Designing a nanobody against molybdopterin converting factor subunit 1

A phenylalanine in a surface loop is the landmark of this site on molybdopterin converting factor subunit 1, from an Oligoflexia bacterium. Beside it lie a strand isoleucine and a tail ending in two glycines. All structures and binding effects here are model predictions, and experiments might show otherwise.

Target: MTQILKSIEVKYFAILREQANLSEERVEVAADCRTYGELYALLKEKHSFTLPLKMIQVAVDDRFASLDHEIRESARVVFIPPVAGG

Starting nanobody: QVQLQESGGGLVQAGGSLRLSCAASGGISSFFLMAWFRQAPGKAREFAAGILIELGATDYEDSVKGRFTISRDNAKNTMYLQMNSLKPEDTAVYYCAAVRDYAGPGPDYLEEYNYWGKGTQVTVSS

Predicted starting complex, target first:
Amino acid sequence: MTQILKSIEVKYFAILREQANLSEERVEVAADCRTYGELYALLKEKHSFTLPLKMIQVAVDDRFASLDHEIRESARVVFIPPVAGG
Amino acid sequence: QVQLQESGGGLVQAGGSLRLSCAASGGISSFFLMAWFRQAPGKAREFAAGILIELGATDYEDSVKGRFTISRDNAKNTMYLQMNSLKPEDTAVYYCAAVRDYAGPGPDYLEEYNYWGKGTQVTVSS
Repeated sequence: MTQILKSIEVKYFAILREQANLSEERVEVAADCRTYGELYALLKEKHSFTLPLKMIQVAVDDRFASLDHEIRESARVVFIPPVAGG
Repeated sequence: QVQLQESGGGLVQAGGSLRLSCAASGGISSFFLMAWFRQAPGKAREFAAGILIELGATDYEDSVKGRFTISRDNAKNTMYLQMNSLKPEDTAVYYCAAVRDYAGPGPDYLEEYNYWGKGTQVTVSS
């Protein structure tokens, strides 16, 4: 009966920070949310992000990672959108 | 006009260390992503390491992982590459690269980078 949840920290950057109206949040995800790409899809729905997954990169624990990698407990996650510098 | 200037290259014995520096004339804080590429004789220019300037997230080519460390110091307007446990295979010209407008394919894509230094030679003797 005990459901195992993963607790992760998500930091938002650029347009994602604006759309979430948050710079970071602690998120608990169920085991059936397996990958960082699936995590983005959940957060996209929650915050009404406009960017599709194909335009997003991810960094985990200060290293670039694949959206297909399995979510690790206590991961520090940053979703990285395209950025215009000026 | 922004210019990138590498320094710190030279001749070193296998097993040794070097630290490369990349100074940006206008500072580094305006770049989104900076990287080191290297080109060995007769080979294509290849990604070695990259860093997101504001966030500090890094990426490394597999053959240098654990031996090379990329870092930056915004106050000194400089990006660094600490190279430890050097091997003869690391012999190459090392180029500093940077970009402001990131299109999103990843730090290892050479075509992302609009700003390039002239390169610094690293030679590792056996």

Numbering is sequential along each chain, not an antibody scheme. Initially, the nanobody's CDR2 lies against target Phe13, Asp62, Ile80 and the landmark Phe64. Phe32 of CDR1 touches target Phe13, Ile80 and Val83, while CDR3 follows the tail. Each round mutates the best nanobody so far, the parent sequence, and is compared with it.

1. What does reversing a CDR3 charge with D101R do? Result: predicted affinity falls. Arg101 still rests against target Ala84 but lacks the aspartate's hydrogen bond to the target Gly85 backbone. That loss may outweigh a new contact between binder Tyr102 and target Gln57.

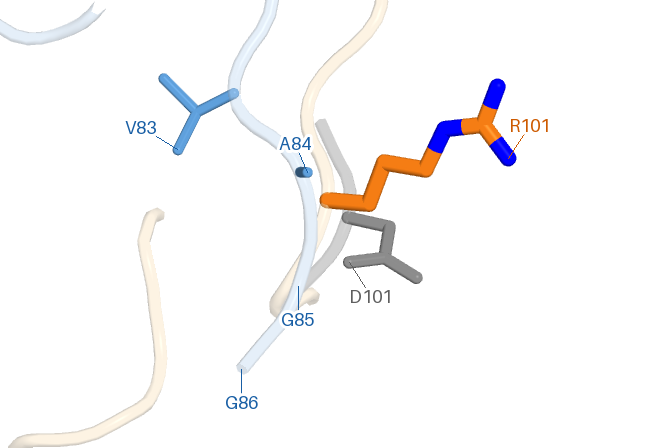
D101R beside target Ala84 and Gly85, with the old side chain gray, the new one orange and target residues blue. These views use one predicted model apiece and draw its polar contacts as dashes; the description keeps to bonds found in a majority of the models.

2. How does A57F/T58I/P107E fare? Result: it is strongly disfavored by the calculation, with no reliable binding pose. In the parent, Ala57 touches target Asp62, Thr58 pairs its backbone with target Asp62 and Phe64, and Pro107 leans on that ring. Added bulk or the new charge could be responsible.

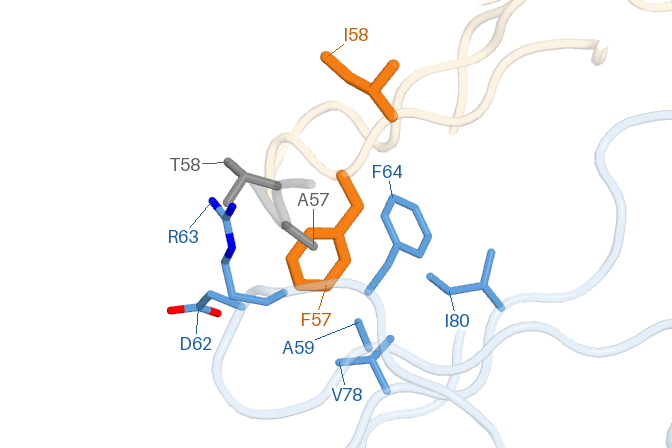
A57F and T58I near target Asp62, Arg63 and Phe64.

3. What about A57V/D59K/D101R? Result: predicted affinity rises, and this becomes the parent sequence. Val57 reaches beyond target Asp62 to Ala59, Arg63 and Phe64, while Lys59 and Arg101 keep their positions' packing on target Phe64 and Ala84. Binder Thr58 gains a hydrogen bond to target Arg63, though Phe32 leaves target Ile80. Since D101R alone is disfavored, the benefit probably comes from the CDR2 mutations, whose shares remain unresolved.

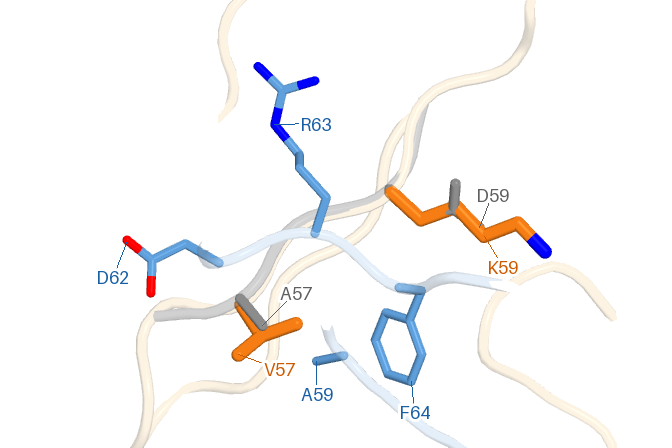
A57V and D59K with target Ala59, Asp62, Arg63 and Phe64.

4. Where does L52I/P105M/P107L lead? Result: it is expected to reduce affinity. Ile52 keeps target Phe64 and Ile80, and Leu107 keeps Phe64, but Met105 finds no stable partner and binder Lys59 slips off that ring. New contacts, including a salt bridge from binder Glu54 to target Arg17, apparently do not compensate. No single mutation can be blamed.

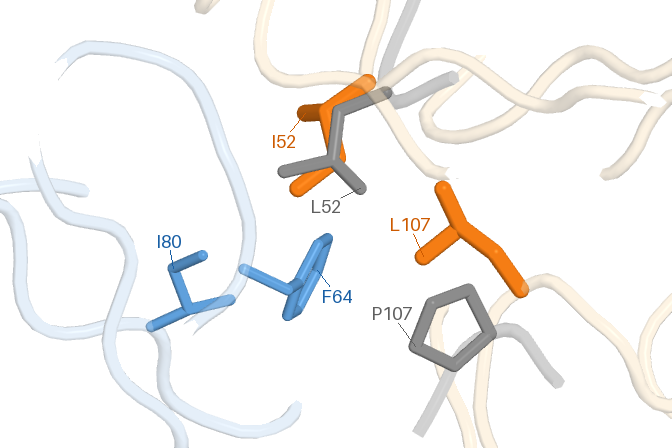
L52I and P107L with target Phe64 and Ile80.

5. What happens with an aromatic ring in CDR2, K59F? Result: predicted affinity falls sharply, and no convincing complex forms. Lysine can lay its flexible chain along target Phe64 while keeping its charge in water. A rigid ring may not fit the same space.

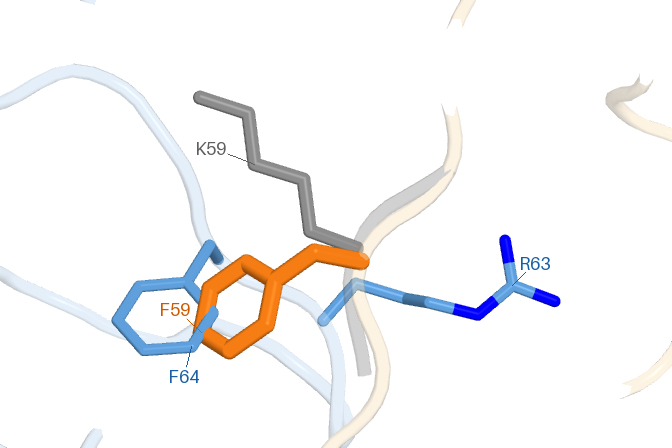
K59F, laid onto the parent's pose, near target Arg63 and Phe64.

6. How is R100S/A103L/P107R received? Result: the calculation strongly disfavors it and cannot place the nanobody with confidence. The parent's Arg100 and Ala103 only graze target Gly85 and Pro82, whereas Pro107 sits against target Phe64. The mutations may reshape CDR3, but their effects cannot be separated.

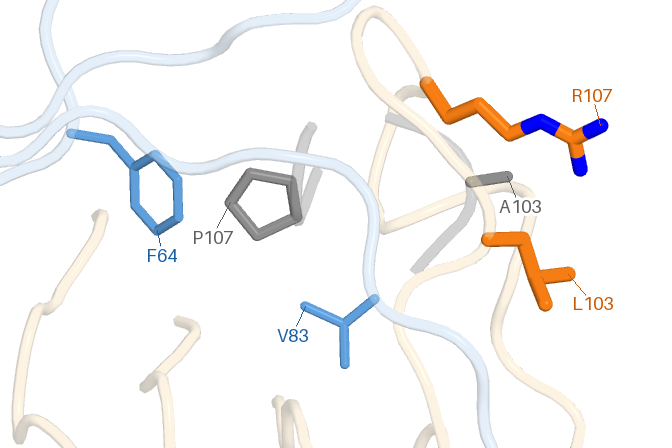
P107R and A103L, laid onto the parent's pose, near target Phe64 and Val83.

7. What follows from enlarging a CDR2 leucine with L55W? Result: it is expected to reduce affinity greatly, leaving no dependable pose. Leu55 makes a nonpolar contact with target Phe13, where tryptophan's double ring is plausibly too bulky.

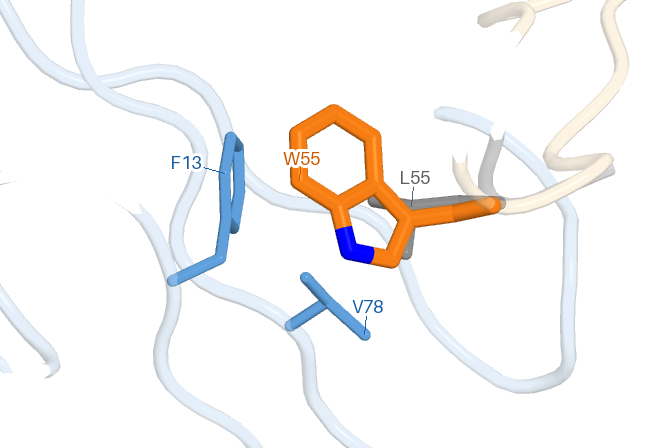
L55W near target Phe13 and Val78.

8. And a polar side chain, L52N? Result: predicted affinity drops. Leu52 spans target Phe64 and Ile80, but Asn52 merely brushes the former. Although binder Glu54 and Leu55 pick up target Phe13 and Ile80 respectively, an amide seems a poor cover for this hydrophobic patch.

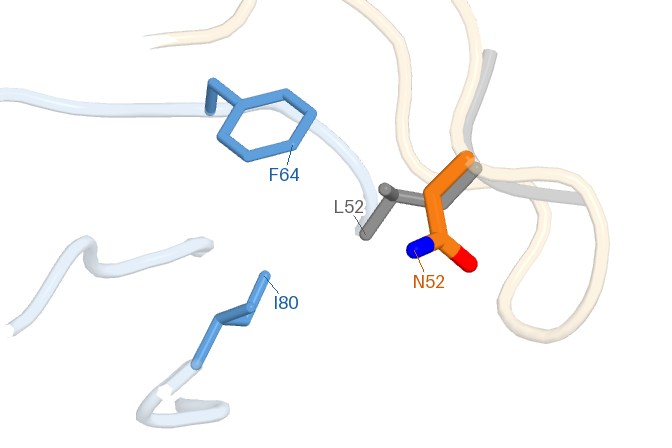
L52N with target Phe64 and Ile80.

9. What does K59D/R101Y/Y102L bring? Result: a large fall in predicted affinity, without a trustworthy pose. Lys59 on target Phe64 and Arg101 on target Ala84 are both replaced. So is Tyr102, which lies against target Gln57 and Ile80 and pairs its backbone with Val83. Any of these changes could contribute.

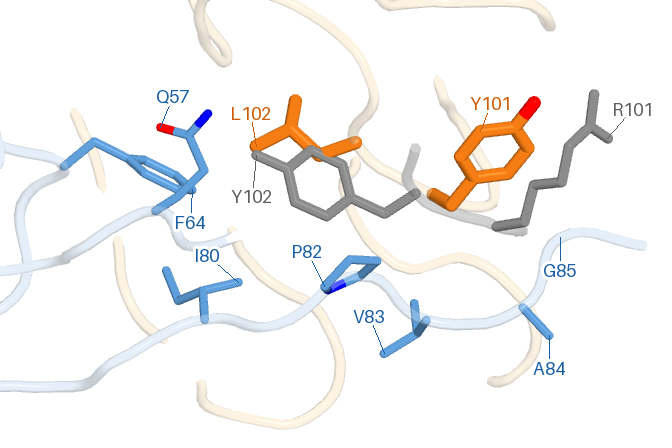
Y102L and R101Y near target Gln57, Ile80, Val83 and Ala84.

10. What comes of replacing a CDR3 proline through P105S? Result: it is favored by the calculation and joins the parent sequence. Serine, like proline, hardly reaches target Gln57, while binder Arg101 adds contact with target Gly85. A freer backbone may help the loop settle, but the contacts explain little.

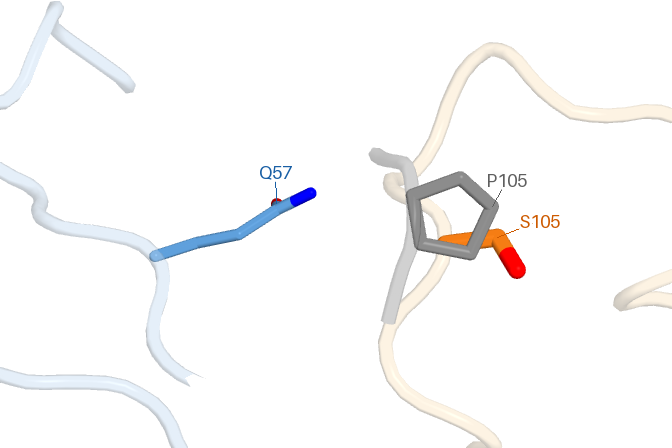
P105S near target Gln57.

11. How does tyrosine do in L55Y? Result: predicted affinity falls. Yet Tyr55 keeps target Phe13, adds Lys11 and Val78, and hydrogen bonds to Arg17 and the Tyr12 backbone. Binder Glu54 also forms a salt bridge with target Arg17. These contacts do not explain the decline, though tryptophan's result also suggests that large rings carry a cost here.

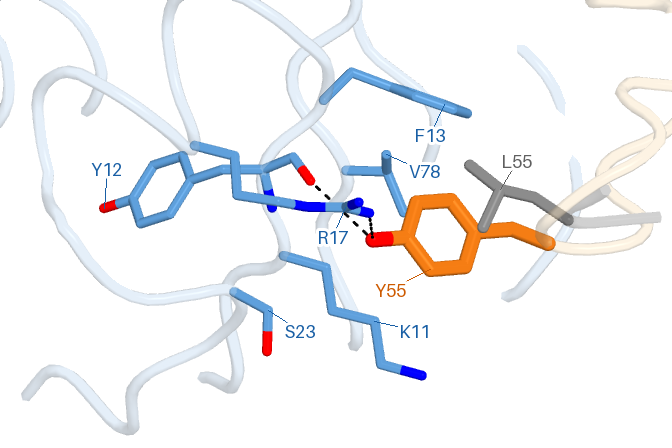
L55Y among target Lys11, Tyr12, Phe13, Arg17 and Val78.

12. What is the effect of Y102N? Result: it is expected to reduce affinity. In the current parent, Tyr102 hydrogen bonds to target Gln57. Asn102 preserves the backbone pairing with target Val83 but loses the Gln57 bond, probably because it is too short.

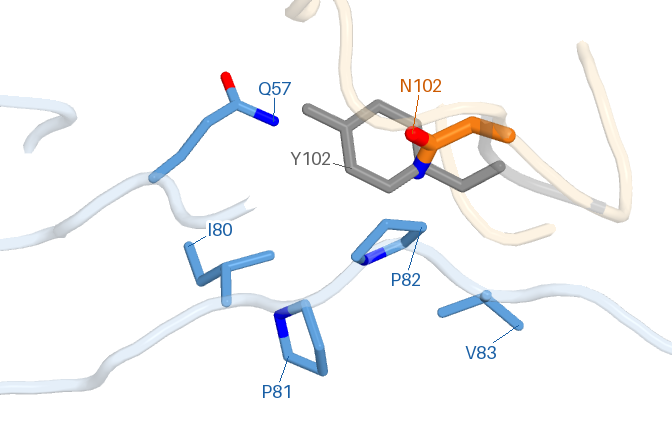
Y102N with target Gln57 and Val83.

13. What if CDR3 gains a side chain through G104L? Result: the calculation disfavors it. Leu104 touches target Met55 and Pro82, but glycine's backbone hydrogen bond to target Gln57 disappears. The loop may need a conformation that glycine adopts more easily.

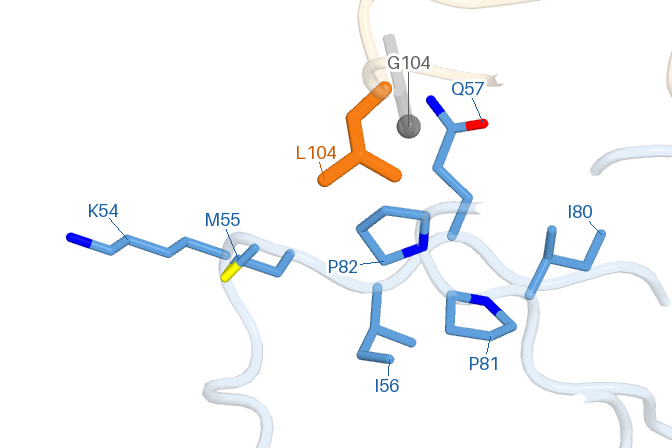
G104L near target Met55, Gln57 and Pro82.

14. What do the mutations L52V/G56S/P107V add up to? Result: predicted affinity is essentially unchanged, and the parent stays. Val52 and Val107 both retain target Phe64, and Ser56 remains marginal to target Asp62. The shorter Val52 loses target Ile80, but binder Leu55 takes up that contact, perhaps compensating.

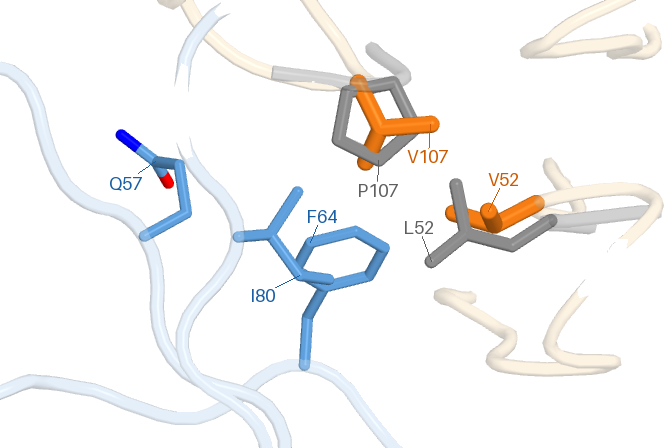
L52V and P107V with target Gln57, Phe64 and Ile80.

15. How does S105H compare? Result: the calculation is about neutral, so serine stays. Histidine also just skims target Gln57, consistent with a side chain that contributes little directly.

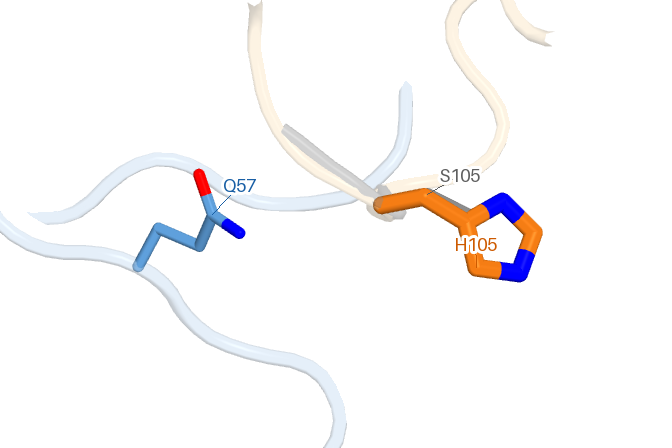
S105H near target Gln57.

16. What does L52I do on its own? Result: it is expected to enhance affinity and enters the parent sequence. Ile52 touches the same target residues as leucine, Phe64 and Ile80, so a subtler difference in fit or rigidity may be at work. This suggests that round 4's decline comes from its proline replacements, although the parent differs.

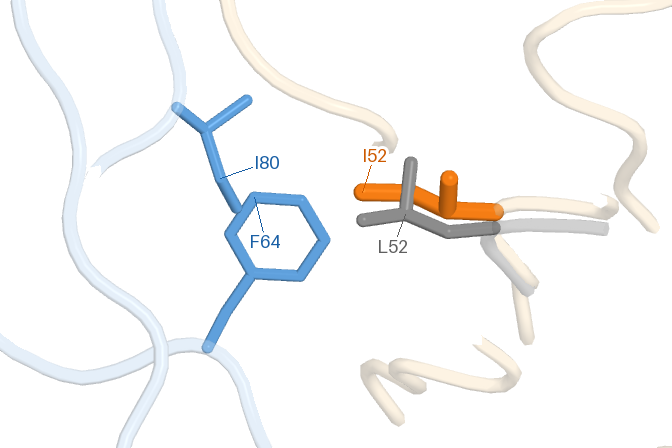
L52I with target Phe64 and Ile80.

17. And Y102S? Result: predicted affinity falls steeply. Like asparagine, serine keeps the backbone pairing with target Val83 and loses the hydrogen bond to target Gln57. Backbone pairing alone appears insufficient without tyrosine's reach and bulk.

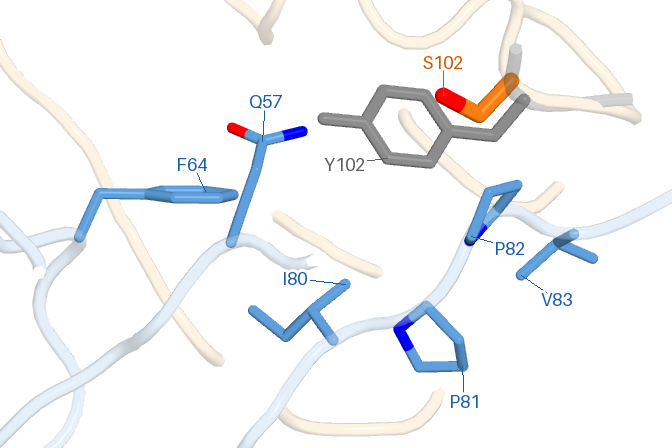
Y102S near target Gln57, Ile80 and Val83.

The best design overall carries L52I/A57V/D59K/D101R/P105S. Its predicted affinity is far above that of the start, and its interface is modelled with confidence.

Final nanobody: QVQLQESGGGLVQAGGSLRLSCAASGGISSFFLMAWFRQAPGKAREFAAGIIIELGVTKYEDSVKGRFTISRDNAKNTMYLQMNSLKPEDTAVYYCAAVRRYAGSGPDYLEEYNYWGKGTQVTVSS

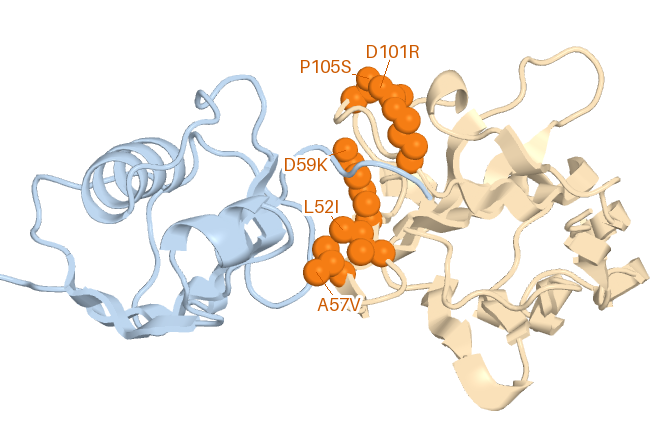
The final complex, with the target pale blue, the nanobody pale orange and side chains that differ from the start as orange spheres.

What does this target want? The predictions favor medium-sized hydrophobic side chains over its Phe13, Phe64 and Ile80: isoleucine at binder position 52 and leucine at 55, alongside Phe32 and Pro107. Binder Val57 and Lys59, favored as part of one combination, also meet target Phe64, while Thr58 pairs backbones with that loop.

Along the target's tail, the predictions favor binder Tyr102, which links target Gln57 and Val83, with glycine at 104 and serine over proline at 105. Binder Arg101 lies against target Ala84 and Gly85 but shows no benefit of its own. The calculation argues against large rings at binder positions 55 and 59, asparagine at 52, short polar residues at 102 and leucine at 104, even where a mutation adds contacts.